Mutations in a nanobody directed at an SRPBCC family protein

The target was an SRPBCC family protein from Microbacteriaceae.

Target sequence: MIRSESSVEVPRSAEDVFAFLADGTNNVKWRSGVHAIRHVRGRGVGAEFEQLLTGPGGRTMRANYRVVTSKEPTLLEFEVTAGPARPRGSFTITTVSSASCRVLFKIELEPQGVMKFVRGMIEAQVAAEVAAIQNLPRAMRNA

Starting nanobody, numbered sequentially along the chain: DVQLVESGGGLVQPGGSLRLSCAASESISGFIIVAWYRQGPGEQRELVAVIKSDGSTAYADSVKGRFTISRDNAKNMVYLLMSNLRPEDTAVYYCNRGFDEPWGQGTQVTVSS

Folding the sequences together gives this model.
């Protein structure tokens, strides 16, 4: 199991941050490598998004996902439902003040098939994915 | 679309050698990984060998010490040199980048006495 996490303090309420992250169409604003994303259906648990992102080797890949946990404003979990990798991710949001919060972004993935032979590269990719959460304060500054 | 075309298969006796080729329609210098797979009669496709852009390789246990994967960026080719072939190596062999790409036609390798 490959696991990685990163956290950031955001000068916005937990409610604002949760709403921003729950709307997956915002992913293009803070995640590096997202080329396209659209909301397919649903809100909260069962919400589905179709997403194209840059994967290993610079290749555009599908990374469609579904929300599997939505506990506003503290916990949002998703699982990837398309593509060669099926990671699971979570955002845990902890209130710091009425105007600020801390977001913990975690991804976990069990390597399958060809990924077993490139584990180190996959670990680096996952680490970079969670590290993108550091962009969240900037992405929300004018939102 | 990147196209990968397999060739070099054929009939060979046990203990023999064969070199498979994977021709790319684009420069392979940017490919992070290329892998060879095989599918025997009635079997699922299995990963055989991988080669990364830095030249490092990995092999399935069933072929370690007998198969060698290599790449030639100048010719846009990836090769699988198969030595000491056994009847259980009989399969259609495919090359692929492994990240949700369509499969090619493959190349048949048949090892029989």
């Amino acid at each position: 199991m490959i696991r990685s996490e990163s956290s950031v303090e955001v000068p916005r309420s937990a409610e604002d941050v949760f709403a921003f992250l729950a709307d997956g169409t915002n992913n293009v604003k803070w995640r590096s490598g997202v080329h396209a994303i659209r909301h397919v259906r649903g809100r909260g648990v069962g919400a589905e998004f179709e997403q194209l992102l840059t994967g290993p080797g610079g290749r555009t890949m599908r990374a469609n996902y579904r929300v599997v946990t939505s506990k506003e404003p503290t916990l949002l979990e998703f699982e990837v439902t398309a593509g060669p990798a099926r990671p699971r991710g979570s955002f845990t949001i902890t209130t710091v003040s009425s105007a600020s919060c801390r977001v913990l972004f975690k991804i976990e993935l069990e390597p399958q098939g060809v990924m077993k032979f490139v584990r180190g590269m996959i670990e680096a990719q996952v680490a970079a994915e969670v590290a993108a959460i550091q962009n969240l304060p900037r992405a929300m500054r004018n939102a | 679309d990147v196209q990968l075309v397999e060739s070099g298969g054929g009939l060979v006796q046990p203990g023999g050698s064969l070199r498979l080729s994977c021709a790319a329609s684009e420069s392979i210098s940017g490919f992070i990984i290329v892998a060879w797979y095989r599918q025997g009669p009635g079997e699922q496709r299995e990963l055989v060998a991988v080669i990364k852009s830095d030249g490092s390789t990995a092999y399935a246990d069933s072929v370690k010490g007998r198969f060698t994967i290599s790449r030639d960026n100048a010719k846009n080719m990836v090769y699988l040199l198969m030595s000491n072939l056994r009847p259980e190596d009989t399969a259609v062999y495919y090359c692929n980048r492994g990240f949700d790409e369509p499969w090619g036609q493959g190349t048949q390798v048949t090892v029989s006495s």

All structures and outcomes below were computed rather than measured, and real binding may differ.

Mutant 1. With Ala35 to Leu in CDR1 and Arg97 to Glu in CDR3, the nanobody was predicted to bind worse than the starting design, which remained the baseline. Ala35 had grazed the target's Val114, and Arg97 had lain against the target's similarly charged Arg59. Glutamate might have complemented that charge, but the mutant had no reliable pose, and the two effects could not be separated.

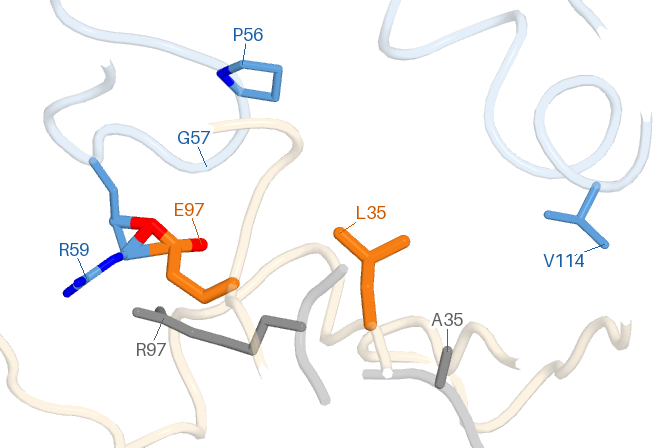
Arg97 to Glu and Ala35 to Leu with target Pro56, Gly57, Arg59 and Val114, showing old side chains in gray, new ones in orange and target residues in blue. Only one of the repeated predictions is pictured each time, with dashes for its possible hydrogen bonds; the discussion ignores those that don't recur across predictions.

Mutant 2. Ala35 to Leu alone was detrimental to predicted binding, and the baseline was kept. Again no dependable pose emerged. Although alanine had only brushed the target's Val114, there was probably little room for a larger side chain. This mutation could therefore have masked any benefit of glutamate in the first mutant.

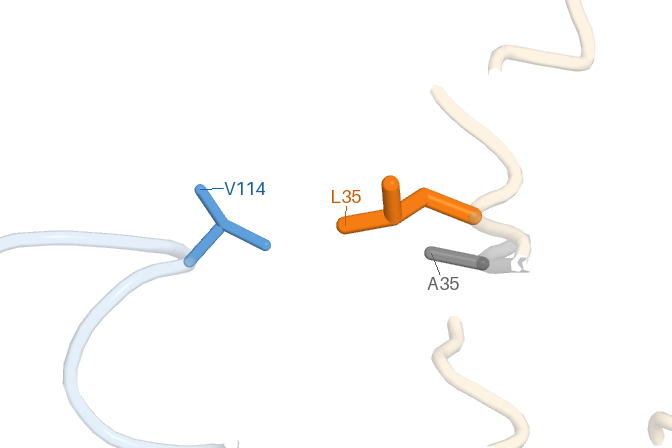
Ala35 to Leu with target Val114.

Mutant 3. The Lys52 to Ala mutant, altered in CDR2, seemed in the model to bind less strongly than the baseline and was dropped. Lysine had lightly touched Phe117 and Val118 on a target helix, and the mutant could not be placed with confidence. Such faint contacts hardly explained the loss, although lysine's long aliphatic stem may have helped cover these hydrophobic residues.

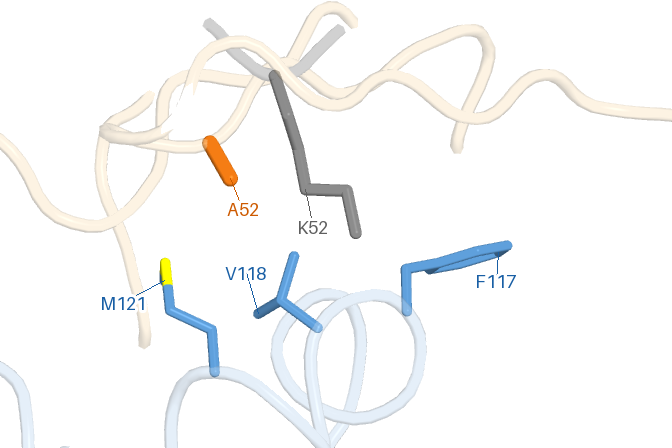
Lys52 to Ala with target Phe117, Val118 and Met121.

Mutant 4. When Arg97 to Ser was introduced, predicted binding improved greatly, and this became the baseline. Where arginine had pressed against the target's Arg59, serine only skimmed Arg59, Val114 and Met115. In the binder's CDR1, Phe31 gained contact with Arg59, Ile32 exchanged the target's Gly57 for Val118, and Ile33 reached Phe117. Removing a bulky, repelling side chain probably let the loop settle against the target.

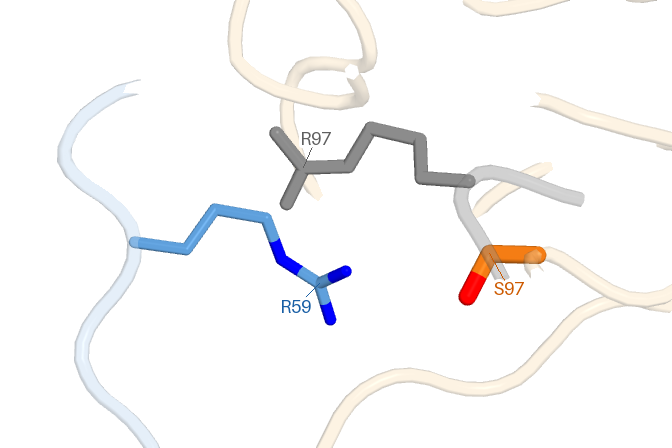
Arg97 to Ser with target Arg59.

Mutant 5. For the mutant combining Phe31 to Leu and Phe99 to Trp, the modelled interface bound worse, so neither was retained. Leu31 still lay against the target's Arg59. In CDR3, Phe99 had contacted the target's Met61, Pro84 and Met115; tryptophan kept the first two and added Pro56 and Arg59, but lost Met115. Either that departure from the helix or the missing ring at position 31 could have been responsible.

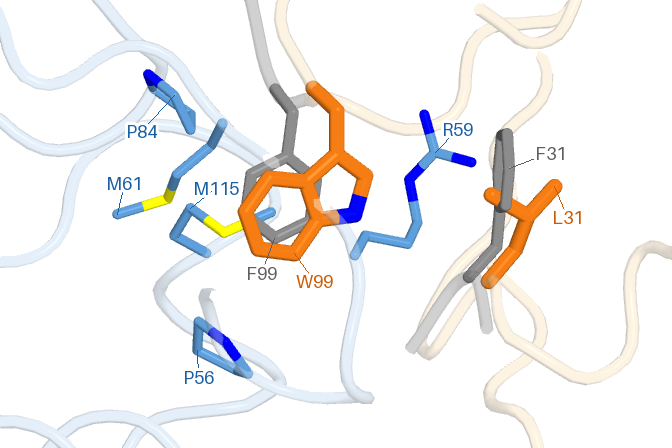
Phe99 to Trp and Phe31 to Leu with target Pro56, Arg59, Met61, Pro84 and Met115.

Mutant 6. Together, Gly30 to Ser and Val50 to Trp were beneficial for predicted binding and entered the baseline. Gly30 had grazed the target's Pro56, Gly57 and Arg59, whereas serine rested against Arg59. Trp50 in CDR2 met the target's Phe117 as valine had, but offered a broad aromatic surface. Binder Phe99 also reached Val118 and Ile122, and binder Asp100 formed a salt bridge with Arg59. These gains apparently outweighed the loss of framework Leu47's contact with Phe117 and Asp100's hydrogen bond to the target's Gly83 backbone, though neither mutation could be credited alone.

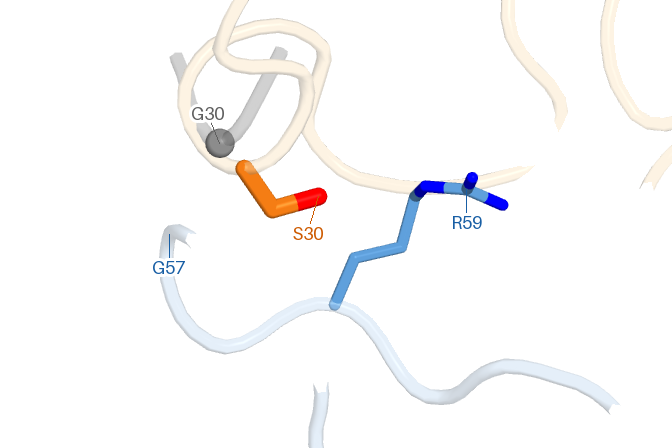
Gly30 to Ser with target Gly57 and Arg59.

Mutant 7. The mutant carrying Phe31 to Trp and Trp50 to Tyr appeared in the model to bind more strongly than the baseline, and replaced it. Both positions kept their target partners, Arg59 and Phe117 respectively. Binder Glu26 gained a salt bridge with Arg59, Ile33 reached Met115, and Leu47 regained Phe117, while the new contacts of Phe99 and Asp100 disappeared. Tryptophan's electron-rich ring generally suits arginine, which offered one possible explanation for the joint result.

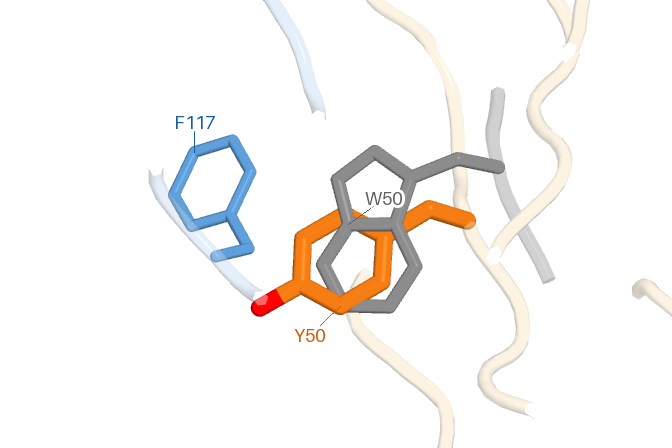
Trp50 to Tyr with target Phe117.

Mutant 8. Introducing Ala35 to Lys, Tyr50 to Leu and Phe99 to Ser greatly weakened predicted binding, and the baseline stood. The original residues had contacted the target at Val114, at Phe117, and at Arg59, Met61 and Met115, respectively. No trustworthy pose remained. Placing a long, charged side chain beside valine or removing either aromatic ring could each have disrupted the hydrophobic interface.

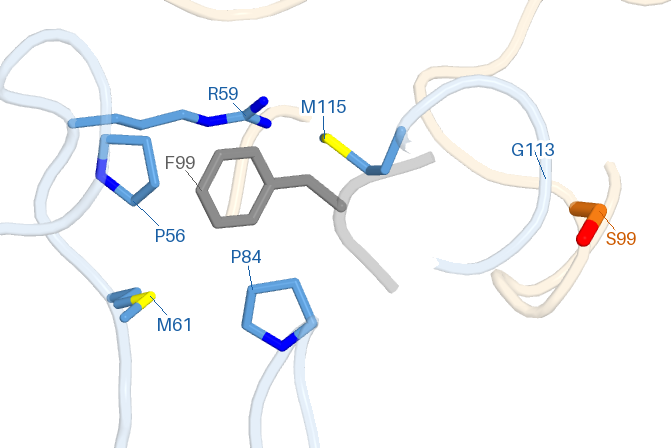
Phe99 to Ser, superimposed on the earlier design's pose, with target Pro56, Arg59, Met61, Pro84, Gly113 and Met115.

Mutant 9. With Ile32 to Leu, the interface was computed to bind worse, and isoleucine was retained. It had spanned the target's Pro56, Met115, Val118 and Met121; leucine kept all but Met115. Neighbouring Ile33 also lost Met115, while gaining Phe117. Because leucine and isoleucine are isomers, the result suggested that the position of the branch mattered in addition to hydrophobicity.

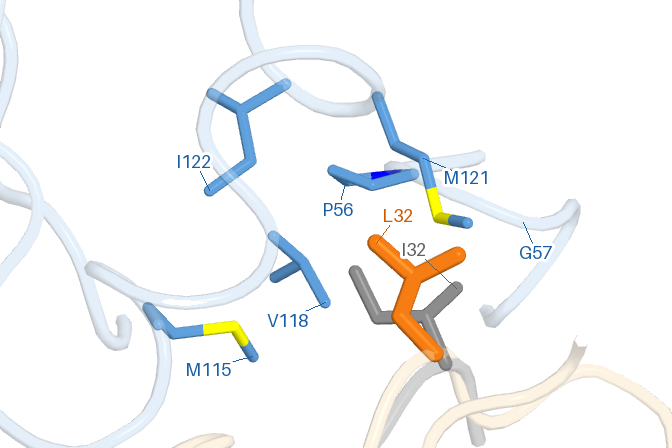
Ile32 to Leu with target Pro56, Gly57, Met115, Val118, Met121 and Ile122.

Mutant 10. Ile33 to Trp was highly detrimental to predicted binding and was discarded. Isoleucine had fitted against Val114, Met115 and Val118 on the target helix, whereas the mutant found no convincing pose. The rigid indole ring was probably too large for this closely packed site.

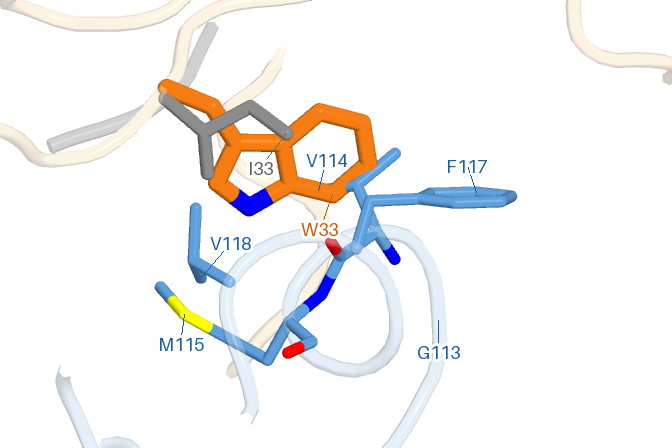
Ile33 to Trp, superimposed on the earlier design's pose, with target Gly113, Val114, Met115, Phe117 and Val118.

Mutant 11. The combination of Ser30 to Thr, Ile32 to Tyr and Phe99 to Ile seemed in the model to bind far less strongly than the baseline, which was kept. Thr30 and Ile99 preserved their predecessors' target partners, but Tyr32 lost Pro56 and Met115, and binder Lys52 lost its packing against Phe117 and Val118. New contacts from binder Tyr37 to Gly113 and the Val114 backbone, and an Asp100 salt bridge to Arg59, did not compensate. A poorer fit along the helix was plausible, but could not be traced to one mutation.

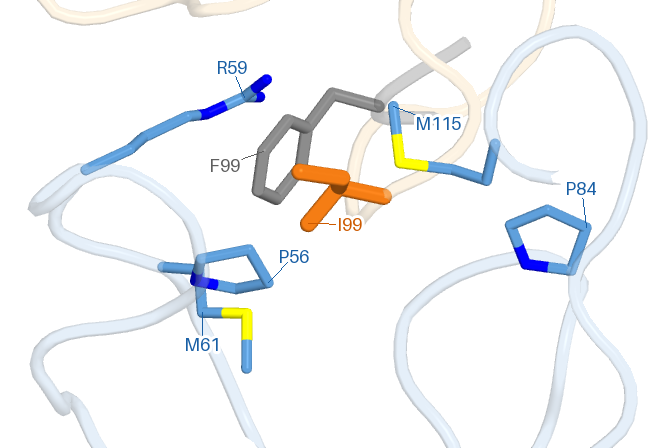
Phe99 to Ile with target Pro56, Arg59, Met61, Pro84 and Met115.

Mutant 12. When Gly98 to Pro and Phe99 to Thr were introduced, predicted binding was much weaker, and neither was carried forward. Proline sat against the target's Val114 and Met115, which glycine had only brushed. Thr99 kept Met61 and hydrogen-bonded to Arg59 but lost Met115, as did binder Ile33. A small polar side chain may have been a poor substitute for the ring, and proline may also have constrained CDR3 unfavorably.

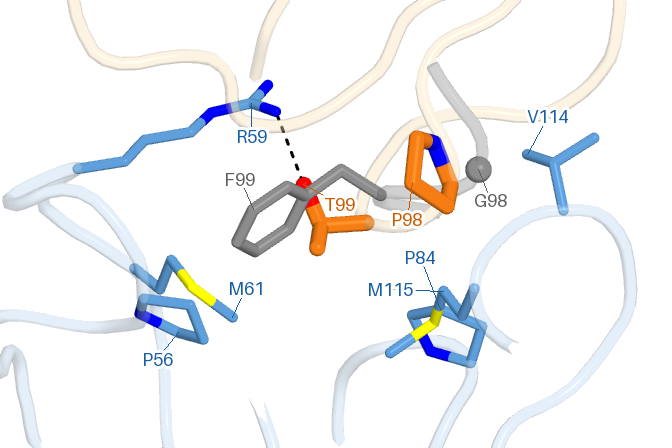
Phe99 to Thr and Gly98 to Pro with target Pro56, Arg59, Met61, Pro84, Val114 and Met115.

Mutant 13. For the mutant with Tyr50 to Gly, Ser97 to Thr and Phe99 to Ser, the modelled interface bound far worse, leaving the baseline unchanged. In that baseline, Tyr50 covered the target's Phe117, Ser97 hydrogen-bonded to Arg59, and Phe99 contacted Arg59, Met61 and Met115. The mutant's placement was uncertain. As in mutant 8, two aromatic side chains had been removed at once, probably sacrificing much hydrophobic surface.

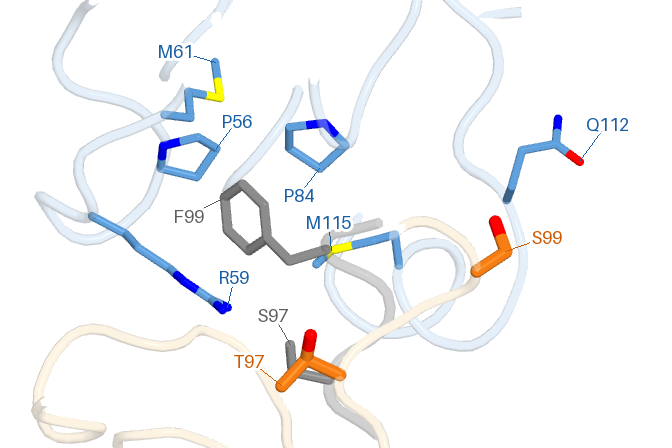
Phe99 to Ser and Ser97 to Thr, superimposed on the earlier design's pose, with target Pro56, Arg59, Met61, Pro84, Gln112 and Met115.

Mutant 14. Glu26 to Pro with Ser97 to Thr was strongly detrimental to predicted binding, and both were set aside. Threonine preserved the hydrogen bond to the target's Arg59, but Pro26 gave up glutamate's salt bridge and made no consistent contact. Binder Val2 reached Arg59 and Ile33 reached Phe117, while Leu47 lost Phe117. The missing charge pair was a plausible cause, although a stiffer CDR1 or threonine's extra methyl group could have contributed.

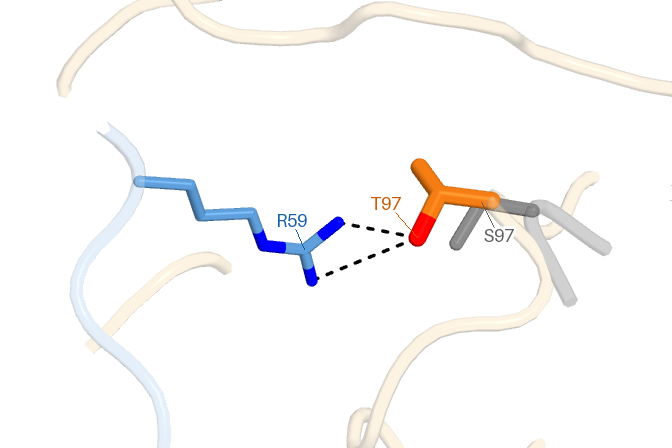
Ser97 to Thr with target Arg59.

Mutant 15. The Ile33 to Tyr mutant appeared in the model to bind far less strongly than the baseline and was not kept. No reliable pose replaced the one in which isoleucine met the target's Val114, Met115 and Val118. Taken with the tryptophan result, this suggested that the site required a compact aliphatic side chain.

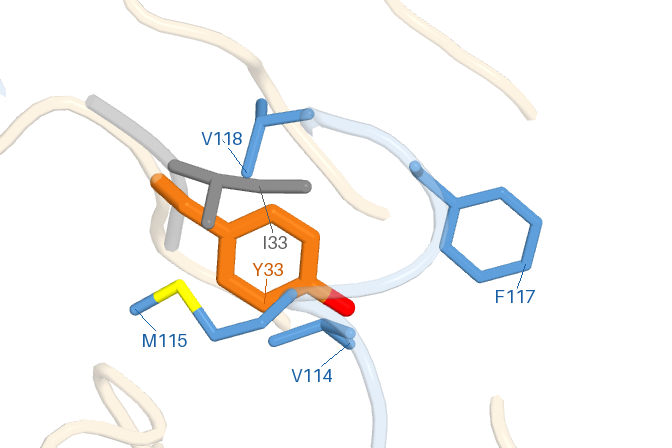
Ile33 to Tyr, superimposed on the earlier design's pose, with target Val114, Met115, Phe117 and Val118.

Mutant 16. Introducing Ser30 to Arg, Tyr50 to Trp and Pro102 to Ser improved predicted binding, giving a new baseline. Arg30 added the target's Gly58 to serine's contact with Arg59, Trp50 stayed on Phe117, and position 102 made no steady contact before or after. Binder Phe99 regained Val118 and Ile122 while leaving Arg59, Asp100 again paired with Arg59, and Ile33 lost Met115. The gains at Phe99 and Asp100 had also accompanied Trp50 in mutant 6, hinting at a link that was never isolated. The nearby binder acids may have offset Arg30's positive charge.

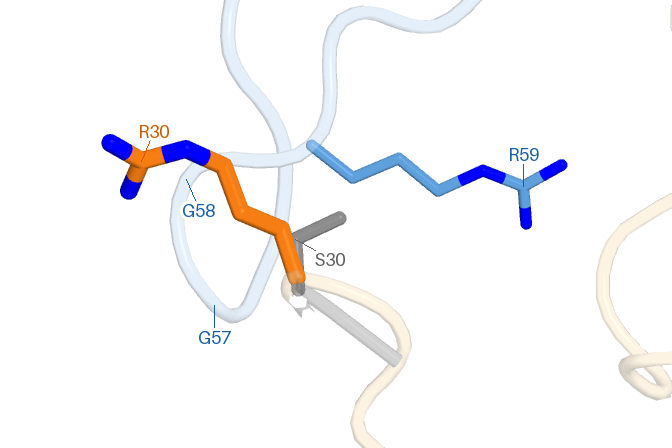
Ser30 to Arg with target Gly57, Gly58 and Arg59.

Mutant 17. With Ile32 to Val, Ile33 to Val and Asp100 to Tyr, the interface was computed to bind far worse, and the baseline was retained. The isoleucines had together covered the target's Pro56, Val114, Val118 and Met121, while Asp100 paired with Arg59. The mutant lacked a credible pose, perhaps because the shorter valines left gaps, the salt bridge was removed, or both.

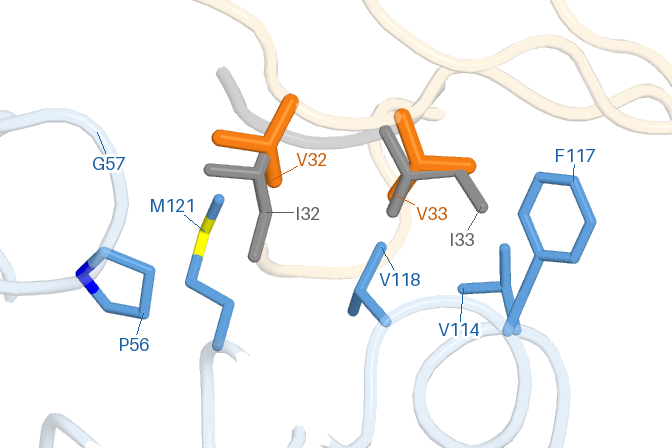
Ile32 to Val and Ile33 to Val with target Pro56, Gly57, Val114, Phe117, Val118 and Met121.

Mutant 18. Trp31 to Tyr, Phe99 to Lys and Glu101 to Gln were together highly detrimental to predicted binding and were not adopted. Trp31 had rested on the target's Arg59, and Phe99 among Met61, Met115, Val118 and Ile122. Glu101 had contacted Gly83 and Pro84 and formed a salt bridge with Arg86. No pose could be assigned confidently. Lysine in a hydrophobic site and the loss of an acid were both likely liabilities.

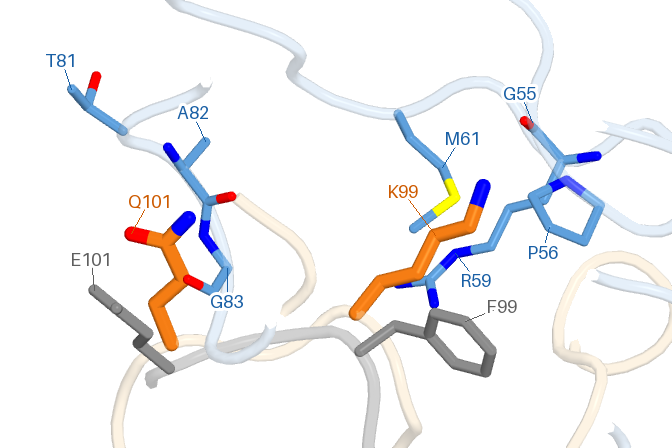
Phe99 to Lys and Glu101 to Gln, superimposed on the earlier design's pose, with target Gly55, Pro56, Arg59, Met61, Thr81, Ala82 and Gly83.

The best design overall was mutant 16, which carried Gly30 to Arg, Phe31 to Trp, Val50 to Trp, Arg97 to Ser and Pro102 to Ser relative to the start. It was predicted to bind far better than the starting nanobody, with a confidently modelled interface.

Final sequence: DVQLVESGGGLVQPGGSLRLSCAASESISRWIIVAWYRQGPGEQRELVAWIKSDGSTAYADSVKGRFTISRDNAKNMVYLLMSNLRPEDTAVYYCNSGFDESWGQGTQVTVSS

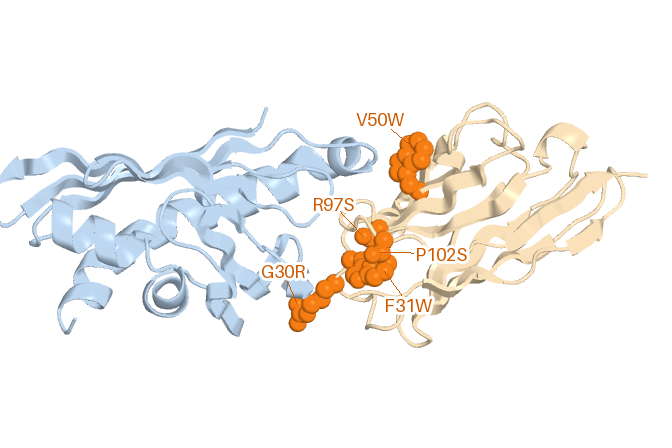
The whole final complex, with the target in pale blue, the binder in pale orange and side chains that differ from the start as orange spheres.

The predictions favored close hydrophobic packing along the target helix from Val114 to Ile122. This came from isoleucines at binder positions 32 and 33, Leu47 and an aromatic residue at 50 against Phe117, and Phe99 reaching from the helix to Met61. Lys52 added packing and a hydrogen bond to the Phe117 backbone. Around the target's Arg59, the predictions favored a small, neutral Ser97, in a setting that included Arg30, Trp31 and the acids Glu26 and Asp100, with Glu101 paired to the target's Arg86.

Single mutations argued against arginine at binder position 97, leucine at 32 or 35, aromatic rings at 33 and alanine at 52. Combined mutations suggested, less directly, avoiding any replacement of Phe99 and keeping the acids that faced the target's arginines.